Client: The target is SpaK, a type III secretion chaperone from Burkholderiaceae, or possibly one domain of it: MNVDVVTLVKESLDKMGCGSAIAGELDVHSPICIDFNAMPSMYVEAEGDKVTLWATLDYAGNAQLSRAASDLLEFMLPRGSEIFVCRRPLLSLVDDSLVLHARVEDDFLADADTFMKALEAFYEDLCGVFEILER

The starting binder is this nanobody: EVQLVESGGGLVQPGGSLRLSCAASGFSLSDYSNSWVRQAPGKGLEWIGRISVFGLTYYNPSLKSLVTISRDNSKNTLYLQMNSLRAEDTATYYCATSRSGTENPSAFDYWGQGTTVTVSS

Computed backbone of the complex, before any changes:
């Protein structure tokens, strides 16, 4: 069963009063972009019944990662929830970018109220990673 | 220029209610997590609760039944409703912002100057 991610995101953001935060046109074949003034954009992508949240962070090379590594680990290790598959987002180096990404558990795709919790949880993890990388 | 200005403090009788306001200028409250914090005379800072970028509210468990936080994005104003006030609720009340939903006041980015609430017979 496919997830109607366009409707899910629209209903979630409308309930939060944030409907205008969606960047560009909503296209069922492209990731949905949620813009923030103070943080990197968050993307919502569906593949069948699977929904992934992700964000791209600037990668300034191995020196940046070496400087941030212990703080990133210290931030990430105690964090976890049932919202994400494997409890928390993953940070991956893809080409020349750092990508924070997480697959949302099915229970949190059921309606706008539960999906809002997933958006919130991912945003909070993104804030922590972003701030550590900017140090 | 970034400013947070609290208002609505004053003298109130025990058992009474009070609504505090925090008006923001120079930035949008909806871009940040917004918290209320209080400091009783001679005591440290106590986090009361917050409202997230997405409008979700979180409260200090010891205060959860007594307070309600809301935000009016069109007025760029944060509110704290307090009920059943007691003498121990006498404090200076501050609003503060951060990017993340921290409960730790040392991690807040911007602070208001505070408004004083006195609960006395």
């Amino acid at each position: 069963m496919n997830v109607d991610v366009v409707t899910l995101v629209k209903e979630s953001l409308d309930k939060m009063g944030c409907g205008s935060a969606i960047a560009g046109e909503l296209d069922v074949h492209s990731p949905i972009c949620i813009d923030f003034n103070a943080m990197p954009s968050m993307y919502v992508e569906a593949e069948g019944d699977k929904v992934t949240l992700w964000a791209t962070l600037d990668y300034a090379g191995n020196a940046q990662l070496s400087r941030a590594a212990s703080d990133l680990l210290e931030f990430m290790l105690p964090r976890g929830s049932e919202i994400f598959v494997c409890r928390r987002p993953l940070l991956s180096l893809v080409d020349d970018s750092l990508v924070l990404h997480a697959r949302v558990e099915d229970d949190f795709l059921a309606d706008a109220d539960t999906f809002m919790k997933a958006l919130e949880a991912f945003y909070e993890d993104l804030c922590g990673v972003f701030e550590i990388l900017e140090r | 220029e970034v400013q947070l200005v609290e208002s609505g403090g004053g003298l109130v009788q025990p058992g009474g209610s009070l609504r505090l306001s925090c008006a923001a200028s120079g930035f949008s409250l909806s871009d940040y997590s917004n918290s209320w914090v209080r400091q009783a005379p001679g005591k440290g800072l106590e986090w009361i609760g917050r409202i997230s970028v997405f409008g979700l509210t979180y409260y200090n468990p010891s205060l959860k039944s007594l307070v309600t936080i809301s935000r009016d994005n069109s007025k760029n104003t944060l509110y704290l409703q307090m009920n059943s006030l007691r003498a121990e609720d006498t404090a200076t009340y501050y609003c503060a912002t951060s990017r993340s939903g921290t409960e730790n006041p040392s991690a807040f980015d911007y602070w208001g100057q505070g408004t004083t609430v006195t609960v006395s017979s």

Where do they meet?

Consultant: At a hydrophobic patch on SpaK beside its acidic helix residues E120 and E124. Numbering is sequential along each chain, not by an antibody scheme. In the binder's CDR2, V53 and F54 cover the patch, L56 rests on E120, and R50, S52 and Y58 make polar contacts with the acidic edge. CDR1 meets target loop residues N37 and A38, while CDR3 reaches M39, E124 and F130. Every structure and outcome here is computed, not measured.

Client: What does L56F in CDR2 do?

Consultant: The modelled interaction gets stronger. Leucine touches only target E120, whereas phenylalanine also lies against M16, M116 and K117, so the broader ring probably covers more nonpolar surface. Binder F54 also gains target C18, although binder Y32 leaves A38 and R50 loses its salt bridge to E120. This variant becomes the running best.

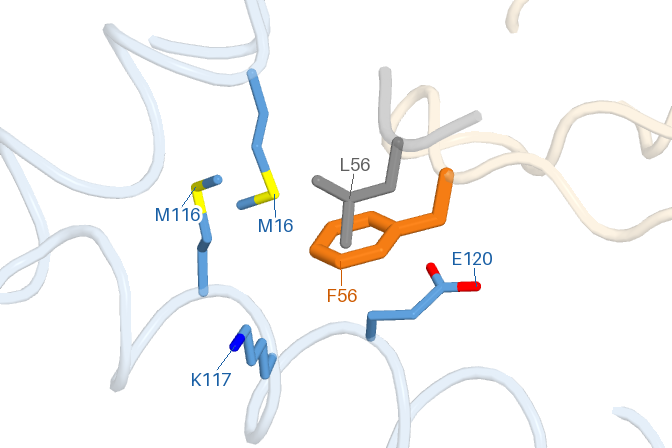
L56F with target M16, M116, K117 and E120, showing the old side chain in gray, the new in orange and the target's residues in blue. In every panel, a dashed line is a polar contact in that particular model; the text follows the consensus of the predictions, so the two can differ.

Client: And S52Y, in the same loop?

Consultant: It makes the modelled interaction much weaker. Serine hydrogen-bonds to target E120, but with tyrosine no reliable binding arrangement emerges. Both carry a hydroxyl, which suggests that the ring is too bulky here.

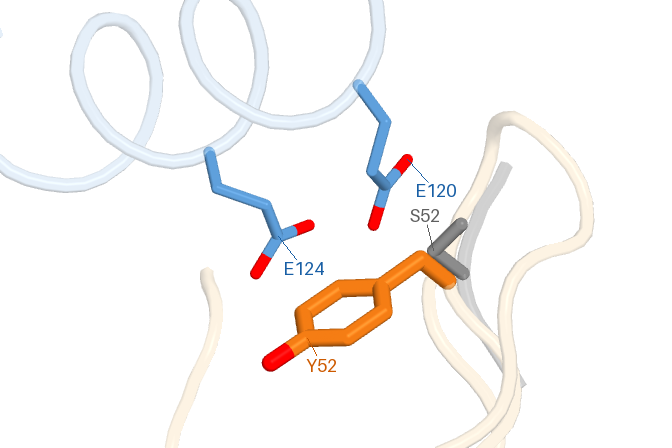
S52Y overlaid on the earlier design's pose, with target E120 and E124.

Client: What about V53L next door?

Consultant: The modelled interaction weakens. Valine sits against target Y123, and leucine keeps that contact while reaching F36. The contacts don't explain the drop, but they show that touching more of the target need not help.

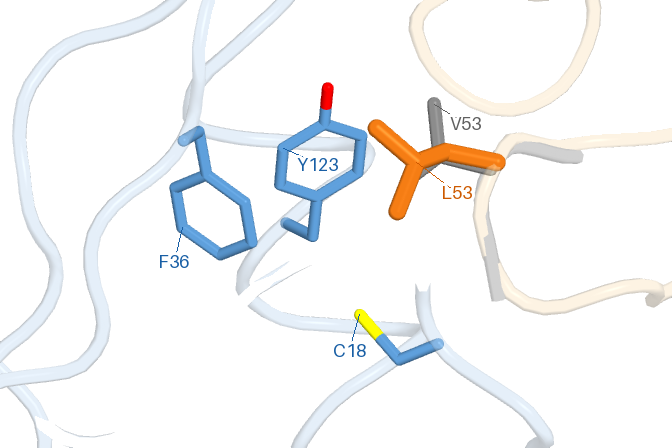
V53L with target C18, F36 and Y123.

Client: How does F54I in CDR2 fare?

Consultant: The modelled interaction is far weaker. Phenylalanine nestles among target M16, C18, F36, L119, E120 and Y123, while the isoleucine variant cannot be placed with confidence. A smaller, branched side chain probably cannot fill this space as a flat ring does.

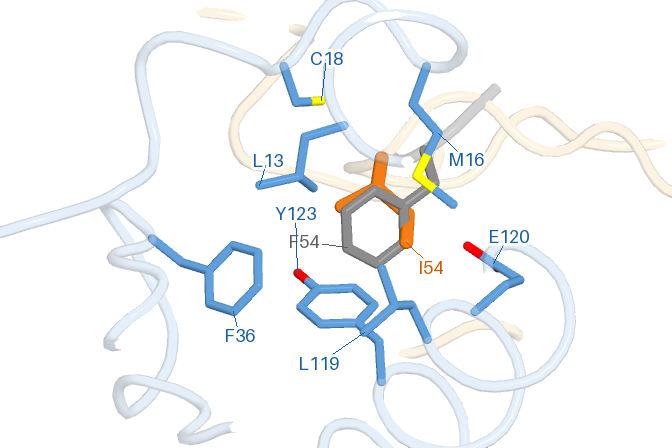
F54I with target L13, M16, C18, F36, L119, E120 and Y123.

Client: What happens with R50Y, at the start of CDR2?

Consultant: That swap greatly weakens the modelled interaction. Arginine forms a salt bridge with target E124. Tyrosine touches and hydrogen-bonds to the same glutamate, but a neutral partner seems a poor substitute for a positive charge.

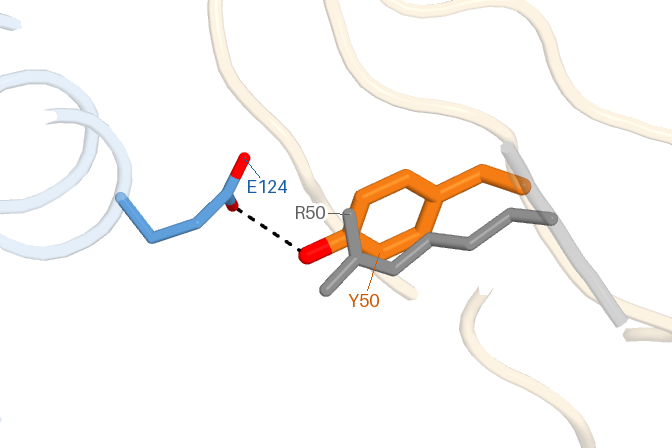
R50Y with target E124.

Client: Back at position 54, what about F54W?

Consultant: The modelled interaction comes out weaker than in the running best. Tryptophan keeps most of phenylalanine's neighbors, losing target C18 and adding L13 and I34. The pocket appears to admit the larger ring, perhaps with a less comfortable fit.

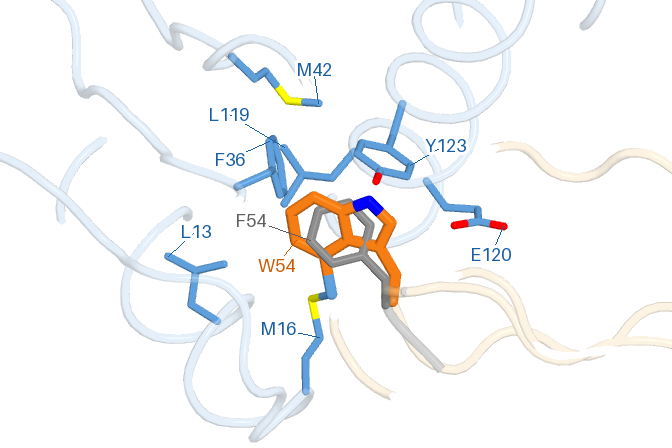
F54W with target L13, M16, F36, M42, L119, E120 and Y123.

Client: And R50N?

Consultant: It gives a much weaker modelled interaction. In place of a complex with a salt bridge to target E124, there is no dependable pose. Asparagine is short and neutral, so it probably lacks both the reach and the charge.

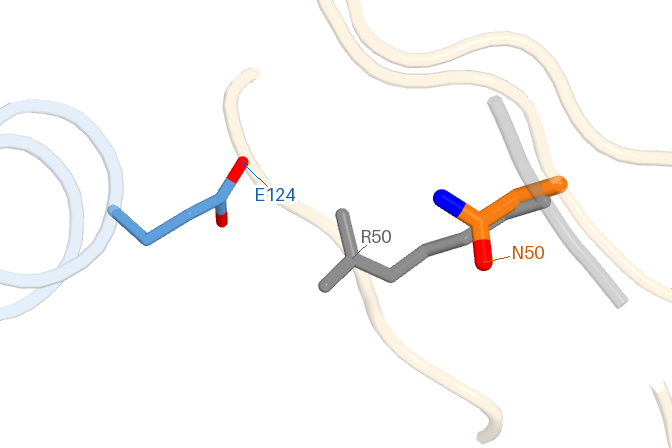
R50N with target E124.

Client: How does S52R compare?

Consultant: The modelled interaction weakens sharply. Serine's hydrogen bond to target E120 has no clear successor, because the binder's placement becomes uncertain. Arginine ought to suit acidic neighbors, so, as with tyrosine, size is the likely problem.

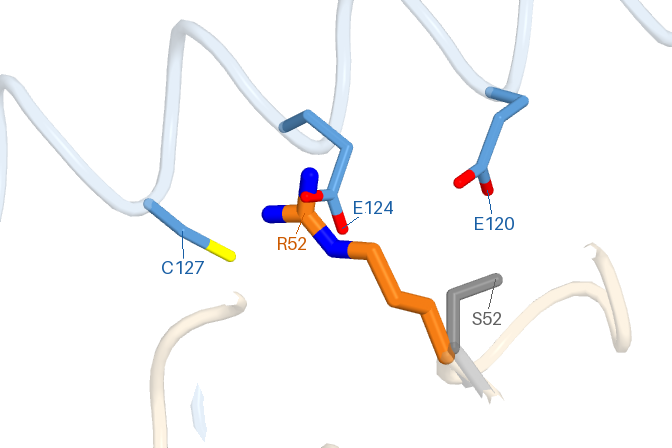
S52R overlaid on the earlier design's pose, with target E120, E124 and C127.

Client: What does Y58E do, at the far end of CDR2?

Consultant: It leaves the modelled interaction weaker. Tyrosine hydrogen-bonds to target E120, whereas glutamate makes no lasting contact and may be repelled by the acidic helix. Binder Y32 regains A38 and R50 its bridge to E120, but F54 loses C18.

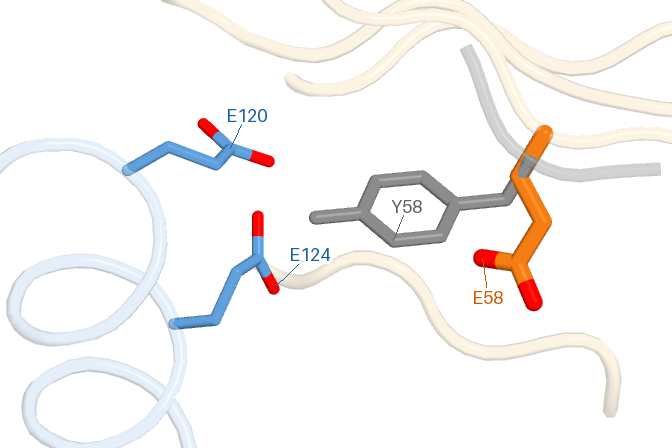
Y58E with target E120 and E124.

Client: And F54Y?

Consultant: The modelled interaction becomes far weaker. Phenylalanine's seat among target M16, F36, L119 and their neighbors gives way to an unresolved pose. The only addition is a hydroxyl, which is probably costly to bury in this largely nonpolar pocket.

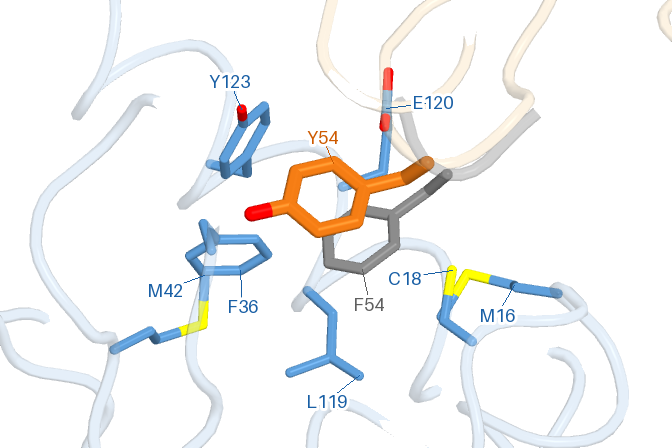
F54Y overlaid on the earlier design's pose, with target M16, C18, F36, M42, L119, E120 and Y123.

Client: What about D31S, in CDR1?

Consultant: The modelled interaction gets weaker. Aspartate and serine each touch and hydrogen-bond to target N37, so the local contacts offer no explanation. Over in CDR3, binder R99 loses target F130, which may contribute.

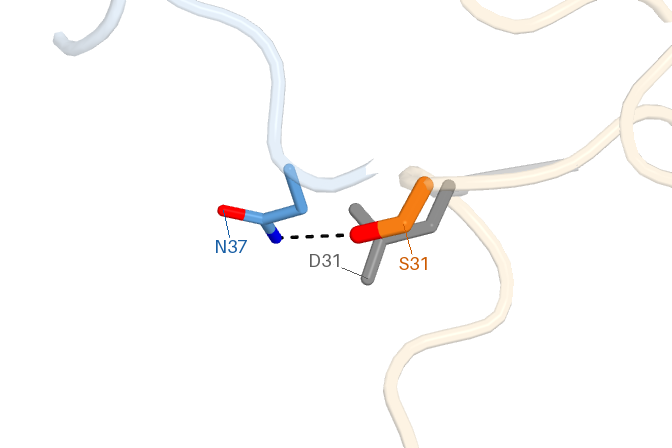
D31S with target N37.

Client: How does N104D in CDR3 fare?

Consultant: This swap strengthens the modelled interaction. Neither asparagine nor aspartate holds a steady contact with the target, though binder Y32 regains target A38. The effect may be indirect, perhaps through loop shape. The running best now carries L56F and N104D.

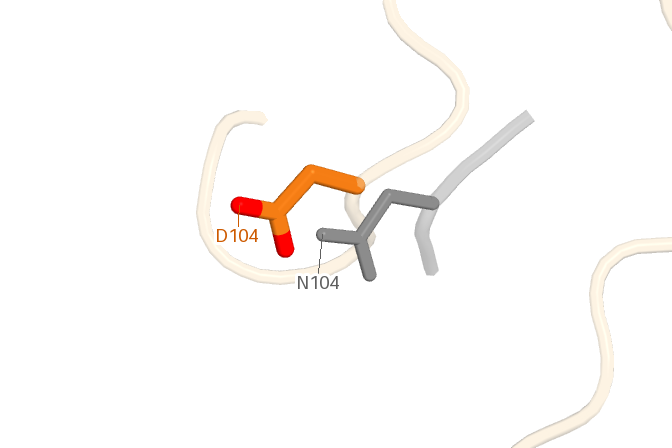
N104D, with no target residue near enough to draw.

Client: What happens with Y58I in CDR2?

Consultant: The modelled interaction is much weaker. In the running best, tyrosine hydrogen-bonds to target E120 and also leans on E124; with isoleucine, no trustworthy pose appears. Together with Y58E, this suggests that the position needs tyrosine's reach and hydrogen-bond donor.

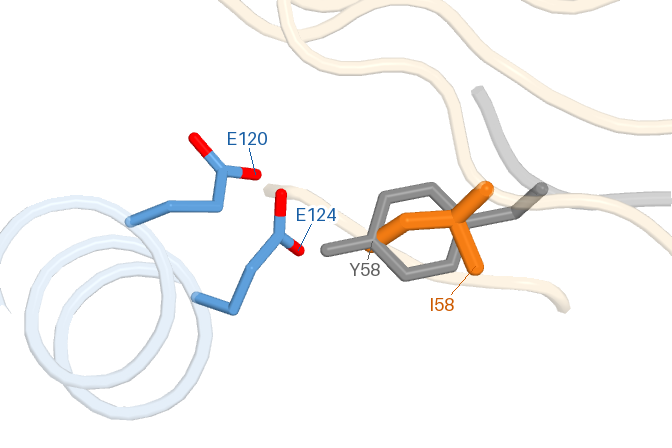
Y58I with target E120 and E124.

Client: And E103R, in CDR3?

Consultant: The modelled interaction grows stronger. Neither side chain consistently touches the target, and binder S100 loses a hydrogen bond to target E131, so the contacts don't account for the gain. Trading a negative charge for a positive one may suit this acidic surface at a distance. E103R joins the running best.

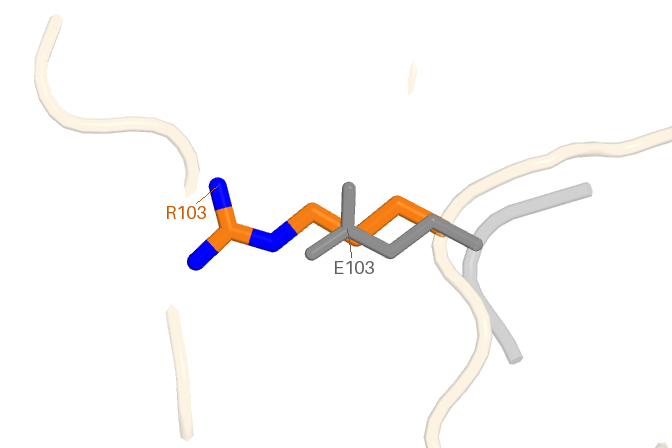
E103R, with no target residue near enough to draw.

Client: What does F54R in CDR2 give?

Consultant: A far weaker modelled interaction. Phenylalanine fills the pocket around target M16, F36 and Y123, while the arginine variant finds no convincing placement. Burying a charge there is probably unfavorable, even with E120 nearby.

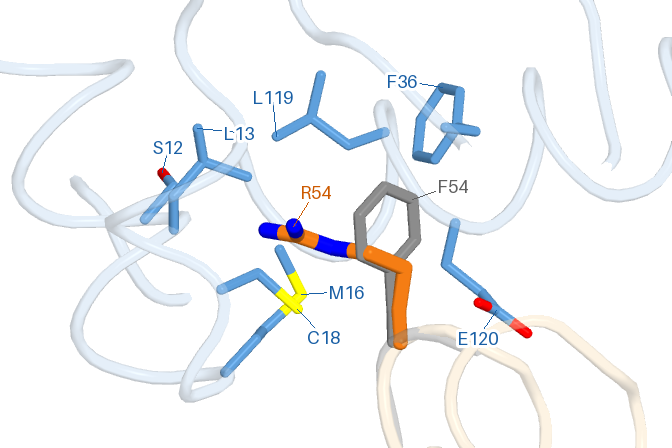
F54R overlaid on the earlier design's pose, with target S12, L13, M16, C18, F36, L119 and E120.

Client: What about V53L on the current running best?

Consultant: This time the modelled interaction gets much weaker. Both valine and leucine touch only target Y123. Binder R99 and G101 gain backbone hydrogen bonds to target Y123 and E124 respectively, while binder Y32 loses A38 and F54 loses C18. The longer side chain may nudge the binder out of its preferred seat.

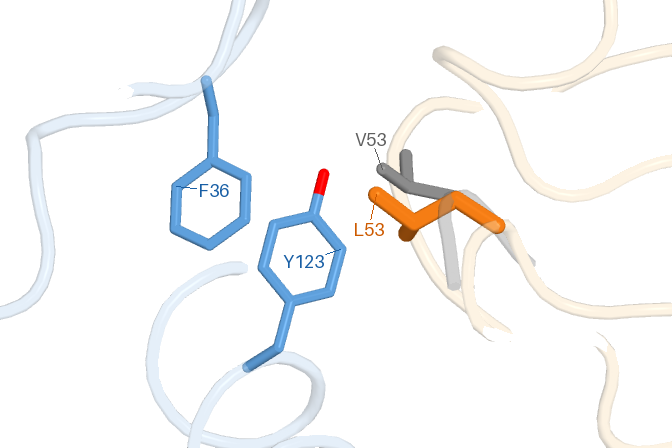
V53L with target F36 and Y123.

Client: Which design comes out best overall?

Consultant: The one carrying L56F, E103R and N104D: EVQLVESGGGLVQPGGSLRLSCAASGFSLSDYSNSWVRQAPGKGLEWIGRISVFGFTYYNPSLKSLVTISRDNSKNTLYLQMNSLRAEDTATYYCATSRSGTRDPSAFDYWGQGTTVTVSS

Its modelled interaction is far stronger than the starting design's, and the interface is predicted with moderate confidence.

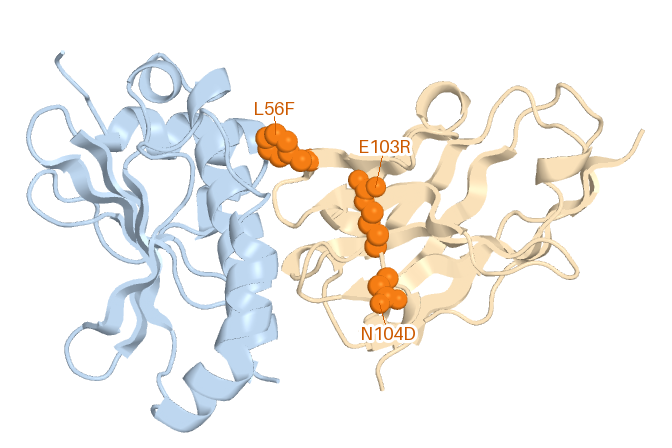
The whole final complex, with the target pale blue, the binder pale orange and the side chains that differ from the start as orange spheres.

Client: So what does this target want from a binder?

Consultant: The predictions favor an interface carried by CDR2, with phenylalanine at 54 in the hydrophobic pocket, another at 56 against target M16 and M116, and a compact valine at 53. Along the acidic edge, they favor a positive R50 for target E124, and a small S52 and a long-reaching Y58 as hydrogen-bond donors to E120.

On the flanks, binder D31 is preferred over serine beside target N37. Binder R99 rests on target M39 and F130 and forms a salt bridge with E134, though no swap tests it. R103 and D104 are favored without steady contacts, and since those swaps shift charge in opposite directions, more positive charge is no general rule.

The predictions argue against bulk at 52, leucine at 53, a neutral residue at 50, giving up tyrosine at 58, and a branched, larger, more polar or charged replacement for F54.